# Side-chain swaps in a nanobody against ribosomal protein eS17

The target is small ribosomal subunit protein eS17 from Candidatus Bathyarchaeota archaeon.

Target sequence: MGKIYDSRIKGIARMLLLKYGDRFKDDYYANKEALKKIAKFRSKKLLNRVAGYITSVKSSAGKNQQEEVVEVGEG

Starting nanobody, numbered sequentially along the chain: QVQLQESGGGLVQAGGSLRLSCTYSGQTSSLTVFGWFRQAPGKERETVATILGDGANLQYADAVKGRFTISRDNAKDTVYLEMNSLKPEDTAVYYCASRELSSDTNKYTNWGQGTQVTVSS

Co-folded model of the target and the binder:
């Protein structure tokens, strides 16, 4: 399955990155643990999706200039 | 590397308006954060407003909410700060800066030279 994130997931994740970006890194499971400490999520599924997007943002850091941008519907 | 240049500062009477421009160049993306900051003499630099590179996630300092508007024109590679209902306490050097959401820190790493805004009573 491709990296498809709806606008709600991206919105939540980007807000958290803006505010707490230094708490996250290129490590999905570390980011899940960080999210549990920072925010209360309505479901495990929502937390997992937000963690996935945050990790994808951190994976793009510094090594190439290409960013991962996934929009609902199409890219 | 992102390079930033501010313009639009000047002298204005209290109650007046100014629009600052920040033209940027270099490698930016929808995940680049742009911010306006200000520093008055003898004070620490403070955040005024921020905007994510896709035009979303606007944030404002409490002191400027309802009076200032941050916006972006992707066609002109420019971020704006529209300042209305200006007060003498808004007097400061205003800076444009950027950072990446992918960075391991929240520090802004690219800064403009600053533009003076002076609001007379």
């Amino acid at each position: 399955m491709g990296k498809i994130y709806d606008s709600r997931i991206k919105g939540i994740a980007r807000m958290l990155l803006l505010k707490y970006g230094d708490r996250f890194k290129d490590d999905y499971y570390a980011n899940k643990e960080a999210l549990k400490k920072i925010a209360k999520f309505r479901s495990k599924k929502l937390l997992n999706r937000v963690a996935g997007y945050i990790t994808s943002v951190k994976s793009s850091a510094g090594k190439n200039q290409q960013e991962e941008v996934v929009e609902v519907g199409e890219g | 590397q992102v390079q930033l240049q501010e313009s639009g500062g000047g002298l204005v009477q209290a109650g007046g308006s100014l629009r600052l421009s920040c033209t940027y160049s270099g490698q930016t993306s929808s995940l680049t954060v742009f911010g306006w900051f200000r520093q008055a003499p003898g004070k620490e630099r403070e955040t005024v407003a921020t905007i994510l590179g896709d035009g979303a996630n606007l944030q404002y300092a409490d002191a400027v909410k309802g009076r200032f508007t941050i916006s972006r024109d992707n066609a002109k590679d420019t971020v704006y700060l529209e300042m209305n209902s200006l007060k003498p306490e808004d007097t400061a050097v205003y800076y444009c800066a950027s950072r990446e959401l992918s960075s391991d820190t929240n520090k802004y790493t690219n800064w403009g030279q600053g533009t003076q805004v002076t609001v007379s009573s």

Every structure and outcome here is a model's prediction, and none has been checked by experiment.

1. S30D+L58K leaves predicted binding about where it was. In the binder's CDR1, position 30 only grazes target R14, whether it is serine or aspartate. In CDR2, the new K58 brushes target L18, where the leucine had no lasting contact. Binder Q59 also settles against L18, while binder N106 loses its hydrogen bonds to the backbone of target K19 and G21. The starting nanobody remains the working design.

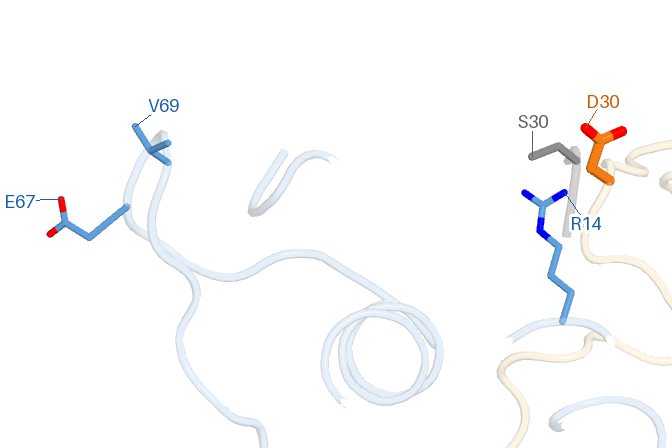
S30D near target R14, E67 and V69, with the old side chain in gray, the new one in orange and target residues in blue. Each close-up shows one of several predicted models, with close polar atoms joined by dashes; a bond that most other predictions lack is treated as absent in the text.

2. S29E+N57Q underperforms in silico. Binder S29, in CDR1, has no regular partner on the target, whereas N57, in CDR2, rests against target L18. The model cannot place this variant with confidence, so there are no new contacts to interpret. A longer amide may fit poorly beside L18, but the added negative charge could also be responsible. Neither swap is kept.

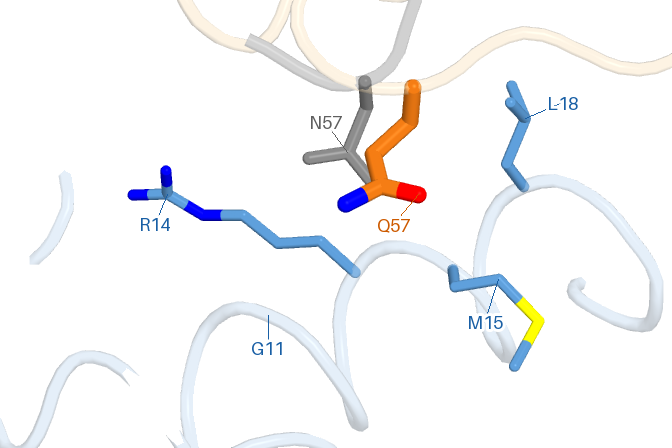
N57Q with target G11, R14, M15 and L18.

3. With N57P+T105S, the score hardly moves. Proline gives up the contact between binder position 57 and target L18, and serine loses the faint touch that T105, in CDR3, had on target D22. Elsewhere, binder D104 gains a salt bridge to target K58, and binder N106 a hydrogen bond to D22. These gains may offset the losses, and N57 looks dispensable in this combination. The working design stays as it is.

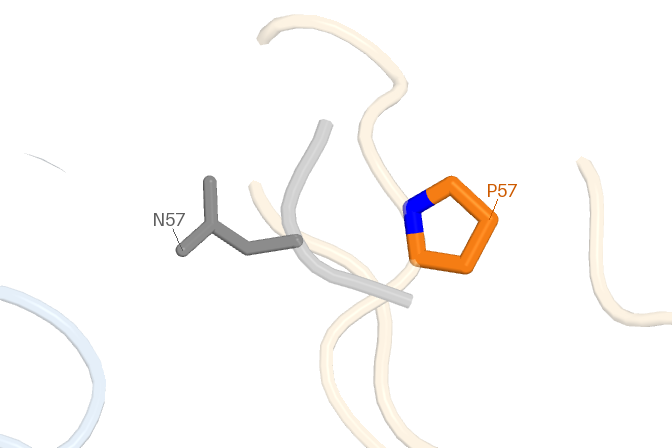
N57P, with the old binder laid onto the new pose and no target residue close enough to draw.

4. N106D is predicted to impair binding. This CDR3 asparagine forms hydrogen bonds to the backbone of target K19 and G21, and with aspartate there is no reliable pose. Aspartate is nearly the same shape, but it cannot donate a side-chain hydrogen bond, and it would bring a negative charge close to target D22. That charge is a plausible cause, and the swap is dropped.

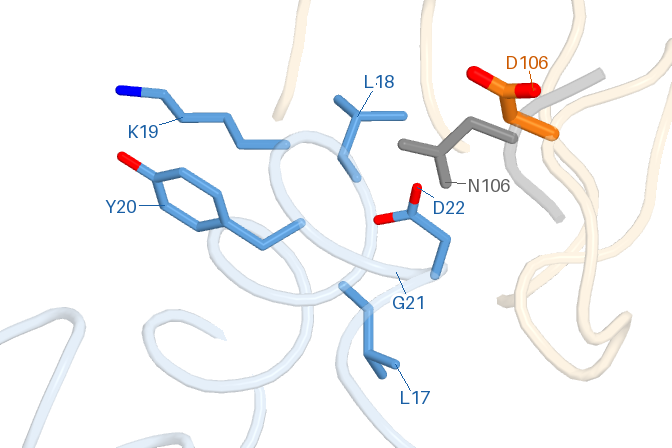
N106D beside target L17, L18, K19, Y20, G21 and D22.

5. The modelled interaction gets stronger with S102R+D104Y, both in CDR3. Binder S102 lay against target V57 and A61; the arginine lies against S60 and A61 and forms a hydrogen bond to S60. Binder D104 only skimmed target D22 and K58, while the tyrosine sits against K25, K58 and A61. An aromatic ring is a good partner for the long hydrocarbon stems of lysines. Binder L101 also gains a backbone hydrogen bond to target K58. The credit cannot be divided between the swaps, and both enter the working design.

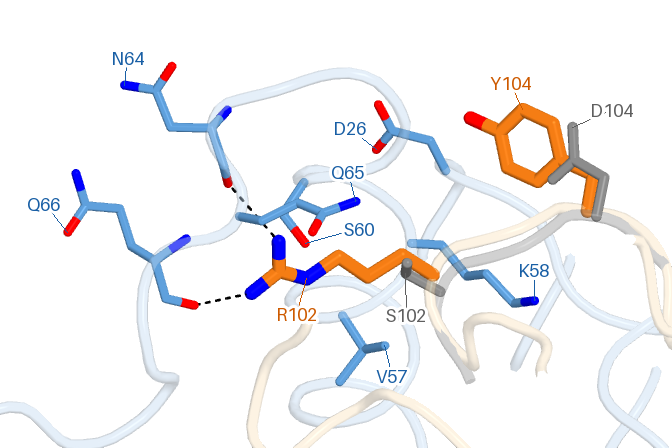
S102R+D104Y with target D26, V57, K58, S60, N64, Q65 and Q66.

6. S30D, this time alone, is superior by the score. In the working design, binder S30 has no persistent target contact. The aspartate just reaches target R14, and binder R102 loses its contact with A61. Attraction between the acid and the arginine could help, but no salt bridge appears, so the contacts explain little. Variant 1 had both a companion swap and a different CDR3, either of which could account for its neutral result. D30 is carried forward.

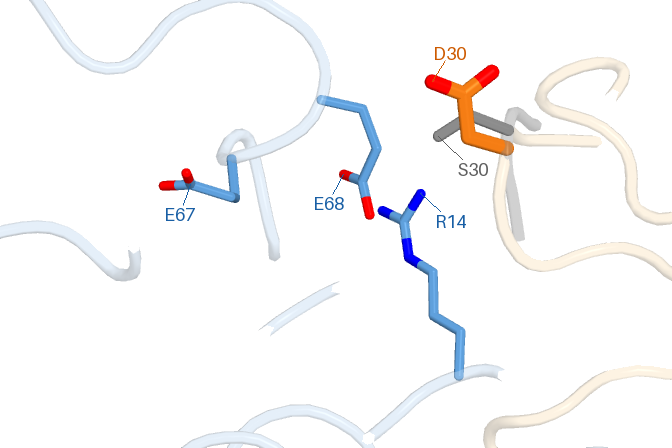
S30D with target R14, E67 and E68.

7. L101I is far inferior by the score. Binder L101, in CDR3, nestles against L17 and L18 on a target helix, and its backbone forms a hydrogen bond to target K58. Isoleucine keeps L17 and the hydrogen bond but loses L18, as does binder N57. The two side chains are equally large and similarly greasy, but isoleucine branches closer to the backbone. The site therefore seems to select for shape as well as hydrophobicity. Leucine stays.

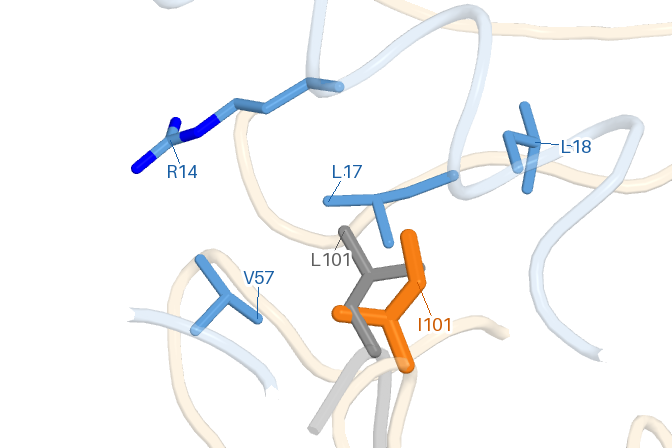
L101I against target R14, L17, L18 and V57.

8. D30E+L101Y is predicted to impair binding severely. The first swap lengthens the binder acid that grazes target R14, and the second puts a bulky ring where leucine meets target L17 and L18. No trustworthy pose emerges. Given how poorly isoleucine fares, the tyrosine is the likelier culprit, although glutamate at position 30 is not tested separately. Both swaps are discarded.

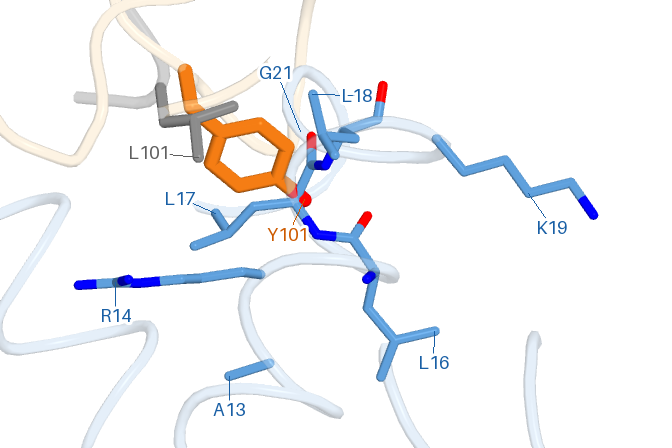
L101Y, with the variant laid onto the earlier design's pose, among target A13, R14, L16, L17, L18, K19 and G21.

9. Y104V weakens the modelled interaction. The binder's tyrosine leans on target K25 and K58, whereas valine reaches neither and makes only a glancing contact with A61. Binder N106 picks up a contact with target G21, evidently too little to compensate. Valine is probably too short to span the distance to the lysines, so the working design keeps Y104.

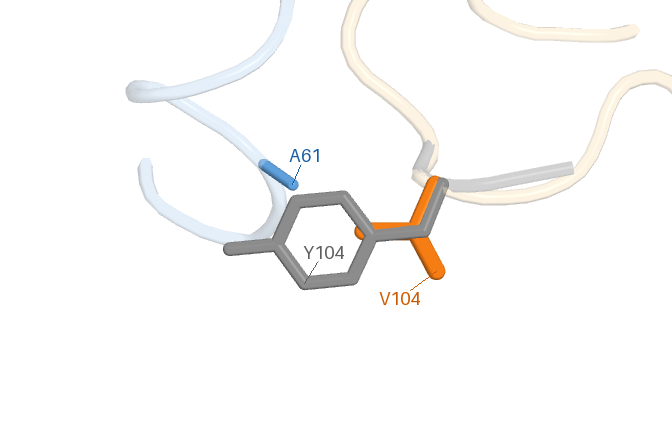
Y104V near target A61, with the old binder laid onto the new pose.

10. N106L outperforms the working design in silico. By now, binder N106 touches target D22 and forms a hydrogen bond to its backbone. Leucine gives up that bond and fits against both G21 and D22. Binder L101 gains a contact with target R14, while losing its backbone hydrogen bond to K58. Glycine has no side chain and leaves the helix surface open for a nonpolar group to cover. Together with the N106D result, this suggests that the spot favors an uncharged side chain and needs no hydrogen bond. L106 joins the working design.

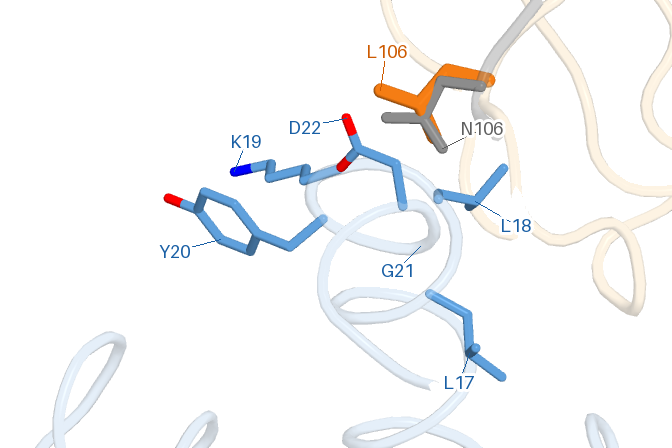
N106L beside target L17, L18, K19, Y20, G21 and D22.

11. E100S is predicted to improve binding. Neither glutamate nor serine at this CDR3 position holds a contact with the target, but the neighboring binder L101 recovers its backbone hydrogen bond to target K58. The effect is presumably indirect: a small, neutral side chain may let the loop settle more favorably. The working design takes on S100.

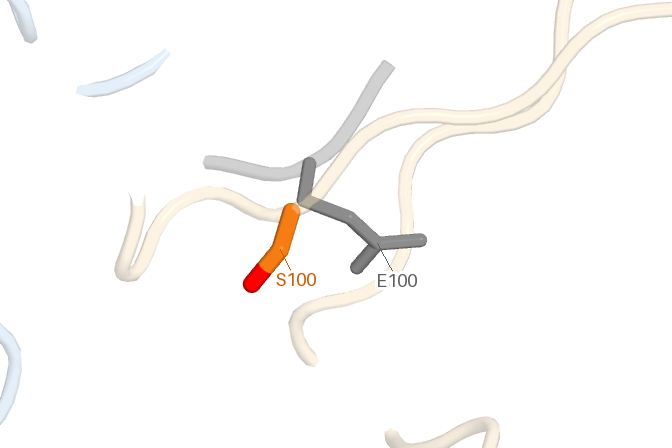
E100S, with no target residue near enough to be drawn.

12. With L101K, the modelled interaction gets much weaker. The binder's leucine now touches target R14, L17 and L18, in addition to its backbone bond with K58. The lysine variant cannot be positioned with any certainty. In the existing pose, it would put a positive charge against a hydrophobic patch and next to an arginine, both likely to be costly. The swap is not kept.

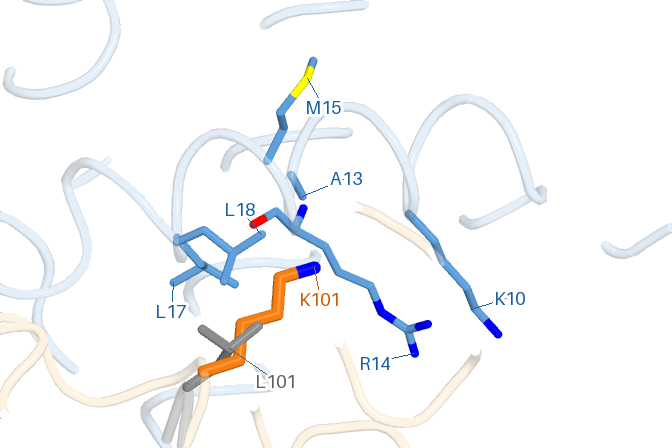
L101K, with the variant laid onto the earlier design's pose, among target K10, A13, R14, M15, L17 and L18.

13. Y104H performs on a par with the working design in silico. The tyrosine's firm contacts with target K25 and K58 give way to light ones spread over G21, D22, F24, K25 and K58. Unlike valine, histidine still reaches the lysines, which may be why the smaller ring is tolerated. With no predicted gain, tyrosine stays.

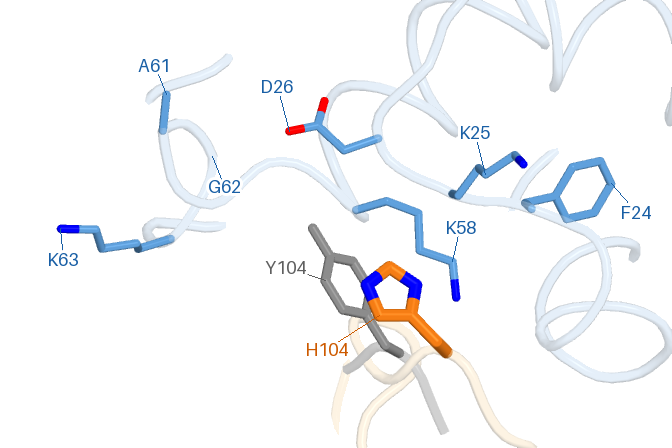
Y104H with target F24, K25, D26, K58, A61, G62 and K63.

14. S103D makes no real difference to predicted binding. This CDR3 residue holds target K58 through a backbone hydrogen bond, and aspartate preserves it. Binder L106 adds a contact with target K19, without apparent benefit. A bond made by the main chain can survive a change of side chain, which probably explains the tolerance. The working design retains S103.

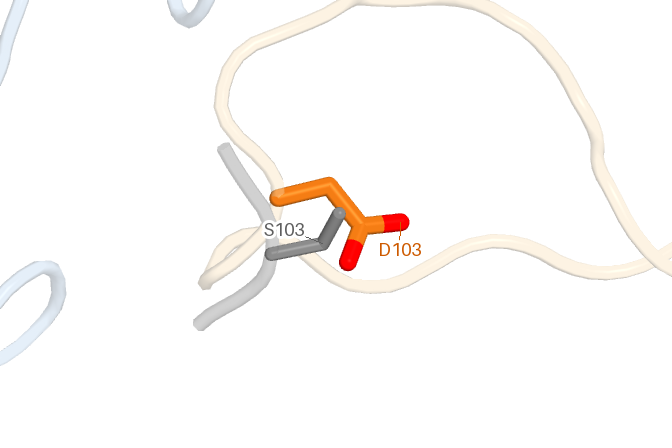
S103D, with no target residue within drawing distance.

15. L101D+R102Y underperforms by a wide margin in silico. The pair removes the binder leucine that sits on target R14, L17 and L18, along with the arginine that touches V57 and forms a hydrogen bond to S60. The model finds no convincing arrangement for the complex. Burying an acid against the target's leucines would be costly, in line with the other results at position 101, so little can be concluded about tyrosine at 102. Neither swap is carried forward.

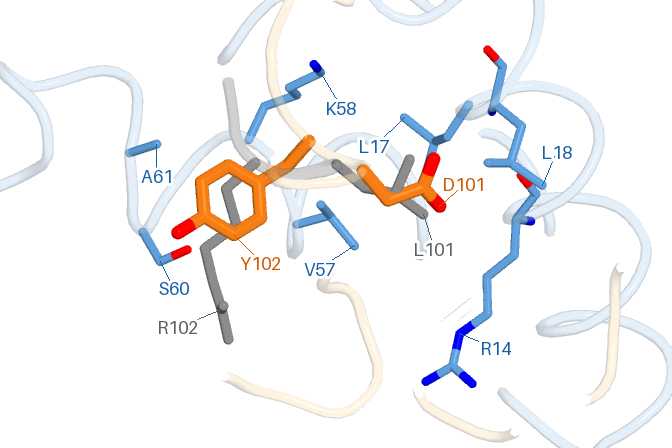
L101D+R102Y, with the variant laid onto the earlier design's pose, near target R14, L17, L18, V57, K58, S60 and A61.

16. The modelled interaction is essentially unchanged by Y104Q. Where the binder's tyrosine presses against target K25 and K58, glutamine lightly brushes D22, F24, K25 and K58. An aromatic ring thus appears optional. Tyrosine, histidine and glutamine all extend to the lysines and valine does not, so reach is the simplest explanation for this series. Y104 remains in place.

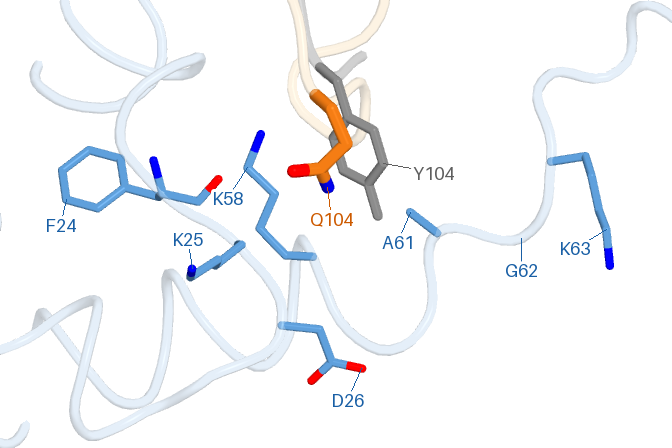
Y104Q with target F24, K25, D26, K58, A61, G62 and K63.

17. L31M is predicted to impair binding sharply. Binder L31, in CDR1, bridges target R14 and V57, which lie on different helices. Methionine keeps V57 but loses R14, and a new salt bridge from binder D30 to R14 does not rescue the variant. Leucine's compact, branched tip probably fills this space better than a flexible, unbranched chain. The swap is dropped.

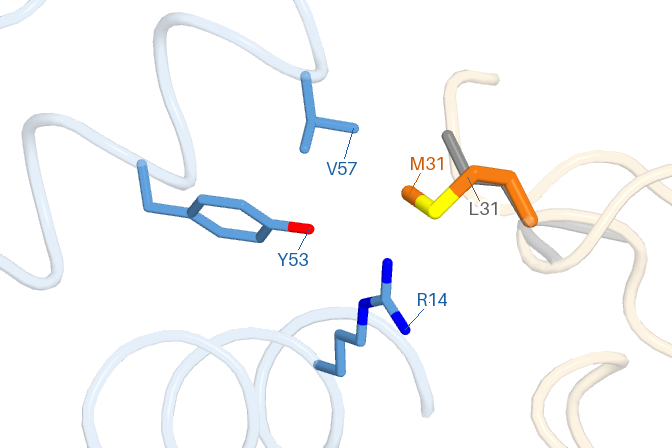
L31M with target R14, Y53 and V57, the old binder laid onto the new pose.

The best design overall is variant 11, which carries S30D+E100S+S102R+D104Y+N106L. It is far superior to the starting nanobody by the score, and its interface is predicted with confidence.

Final sequence: QVQLQESGGGLVQAGGSLRLSCTYSGQTSDLTVFGWFRQAPGKERETVATILGDGANLQYADAVKGRFTISRDNAKDTVYLEMNSLKPEDTAVYYCASRSLRSYTLKYTNWGQGTQVTVSS

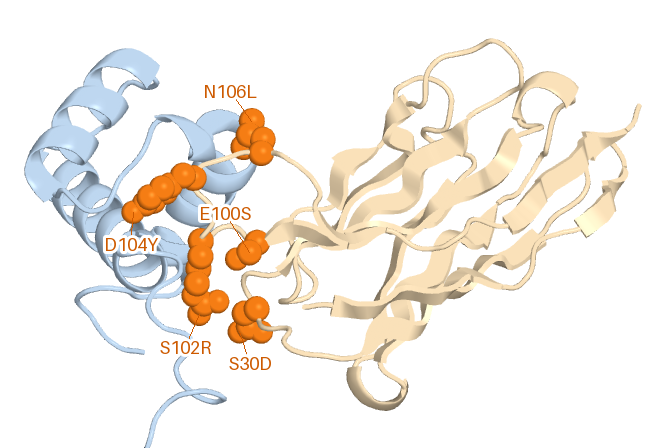
The whole final complex, with the target in pale blue, the binder in pale orange and the side chains that differ from the start as orange spheres.

The predictions favor a binder that closely covers the helical surface formed by target R14, L17, L18 and V57. Binder L101 and L31 look central to that fit, and both positions favor leucine: even isoleucine at 101 or methionine at 31 brings a large predicted loss. Around them, binder V33 and N57 touch L18, R99 forms a hydrogen bond to its backbone, L52 rests on R14, and D54 makes a salt bridge with that arginine. Of these supporting residues, only N57 was varied.

The rest of CDR3 extends the interface. The backbone at binder positions 101 and 103 holds target K58, and 103 accepts either serine or aspartate. R102 reaches target V57 and S60, though its benefit is seen only together with Y104. Position 104 favors a side chain long enough to reach target K25 and K58, with tyrosine, histidine and glutamine about equal. Position 106 favors leucine over target G21 and D22. Aspartate at 30 and serine at 100 also improve predicted binding, despite little or no direct contact.

The predictions argue against charge, extra bulk or altered branching at binder position 101, methionine at 31, a short side chain such as valine at 104, and an acid at 106.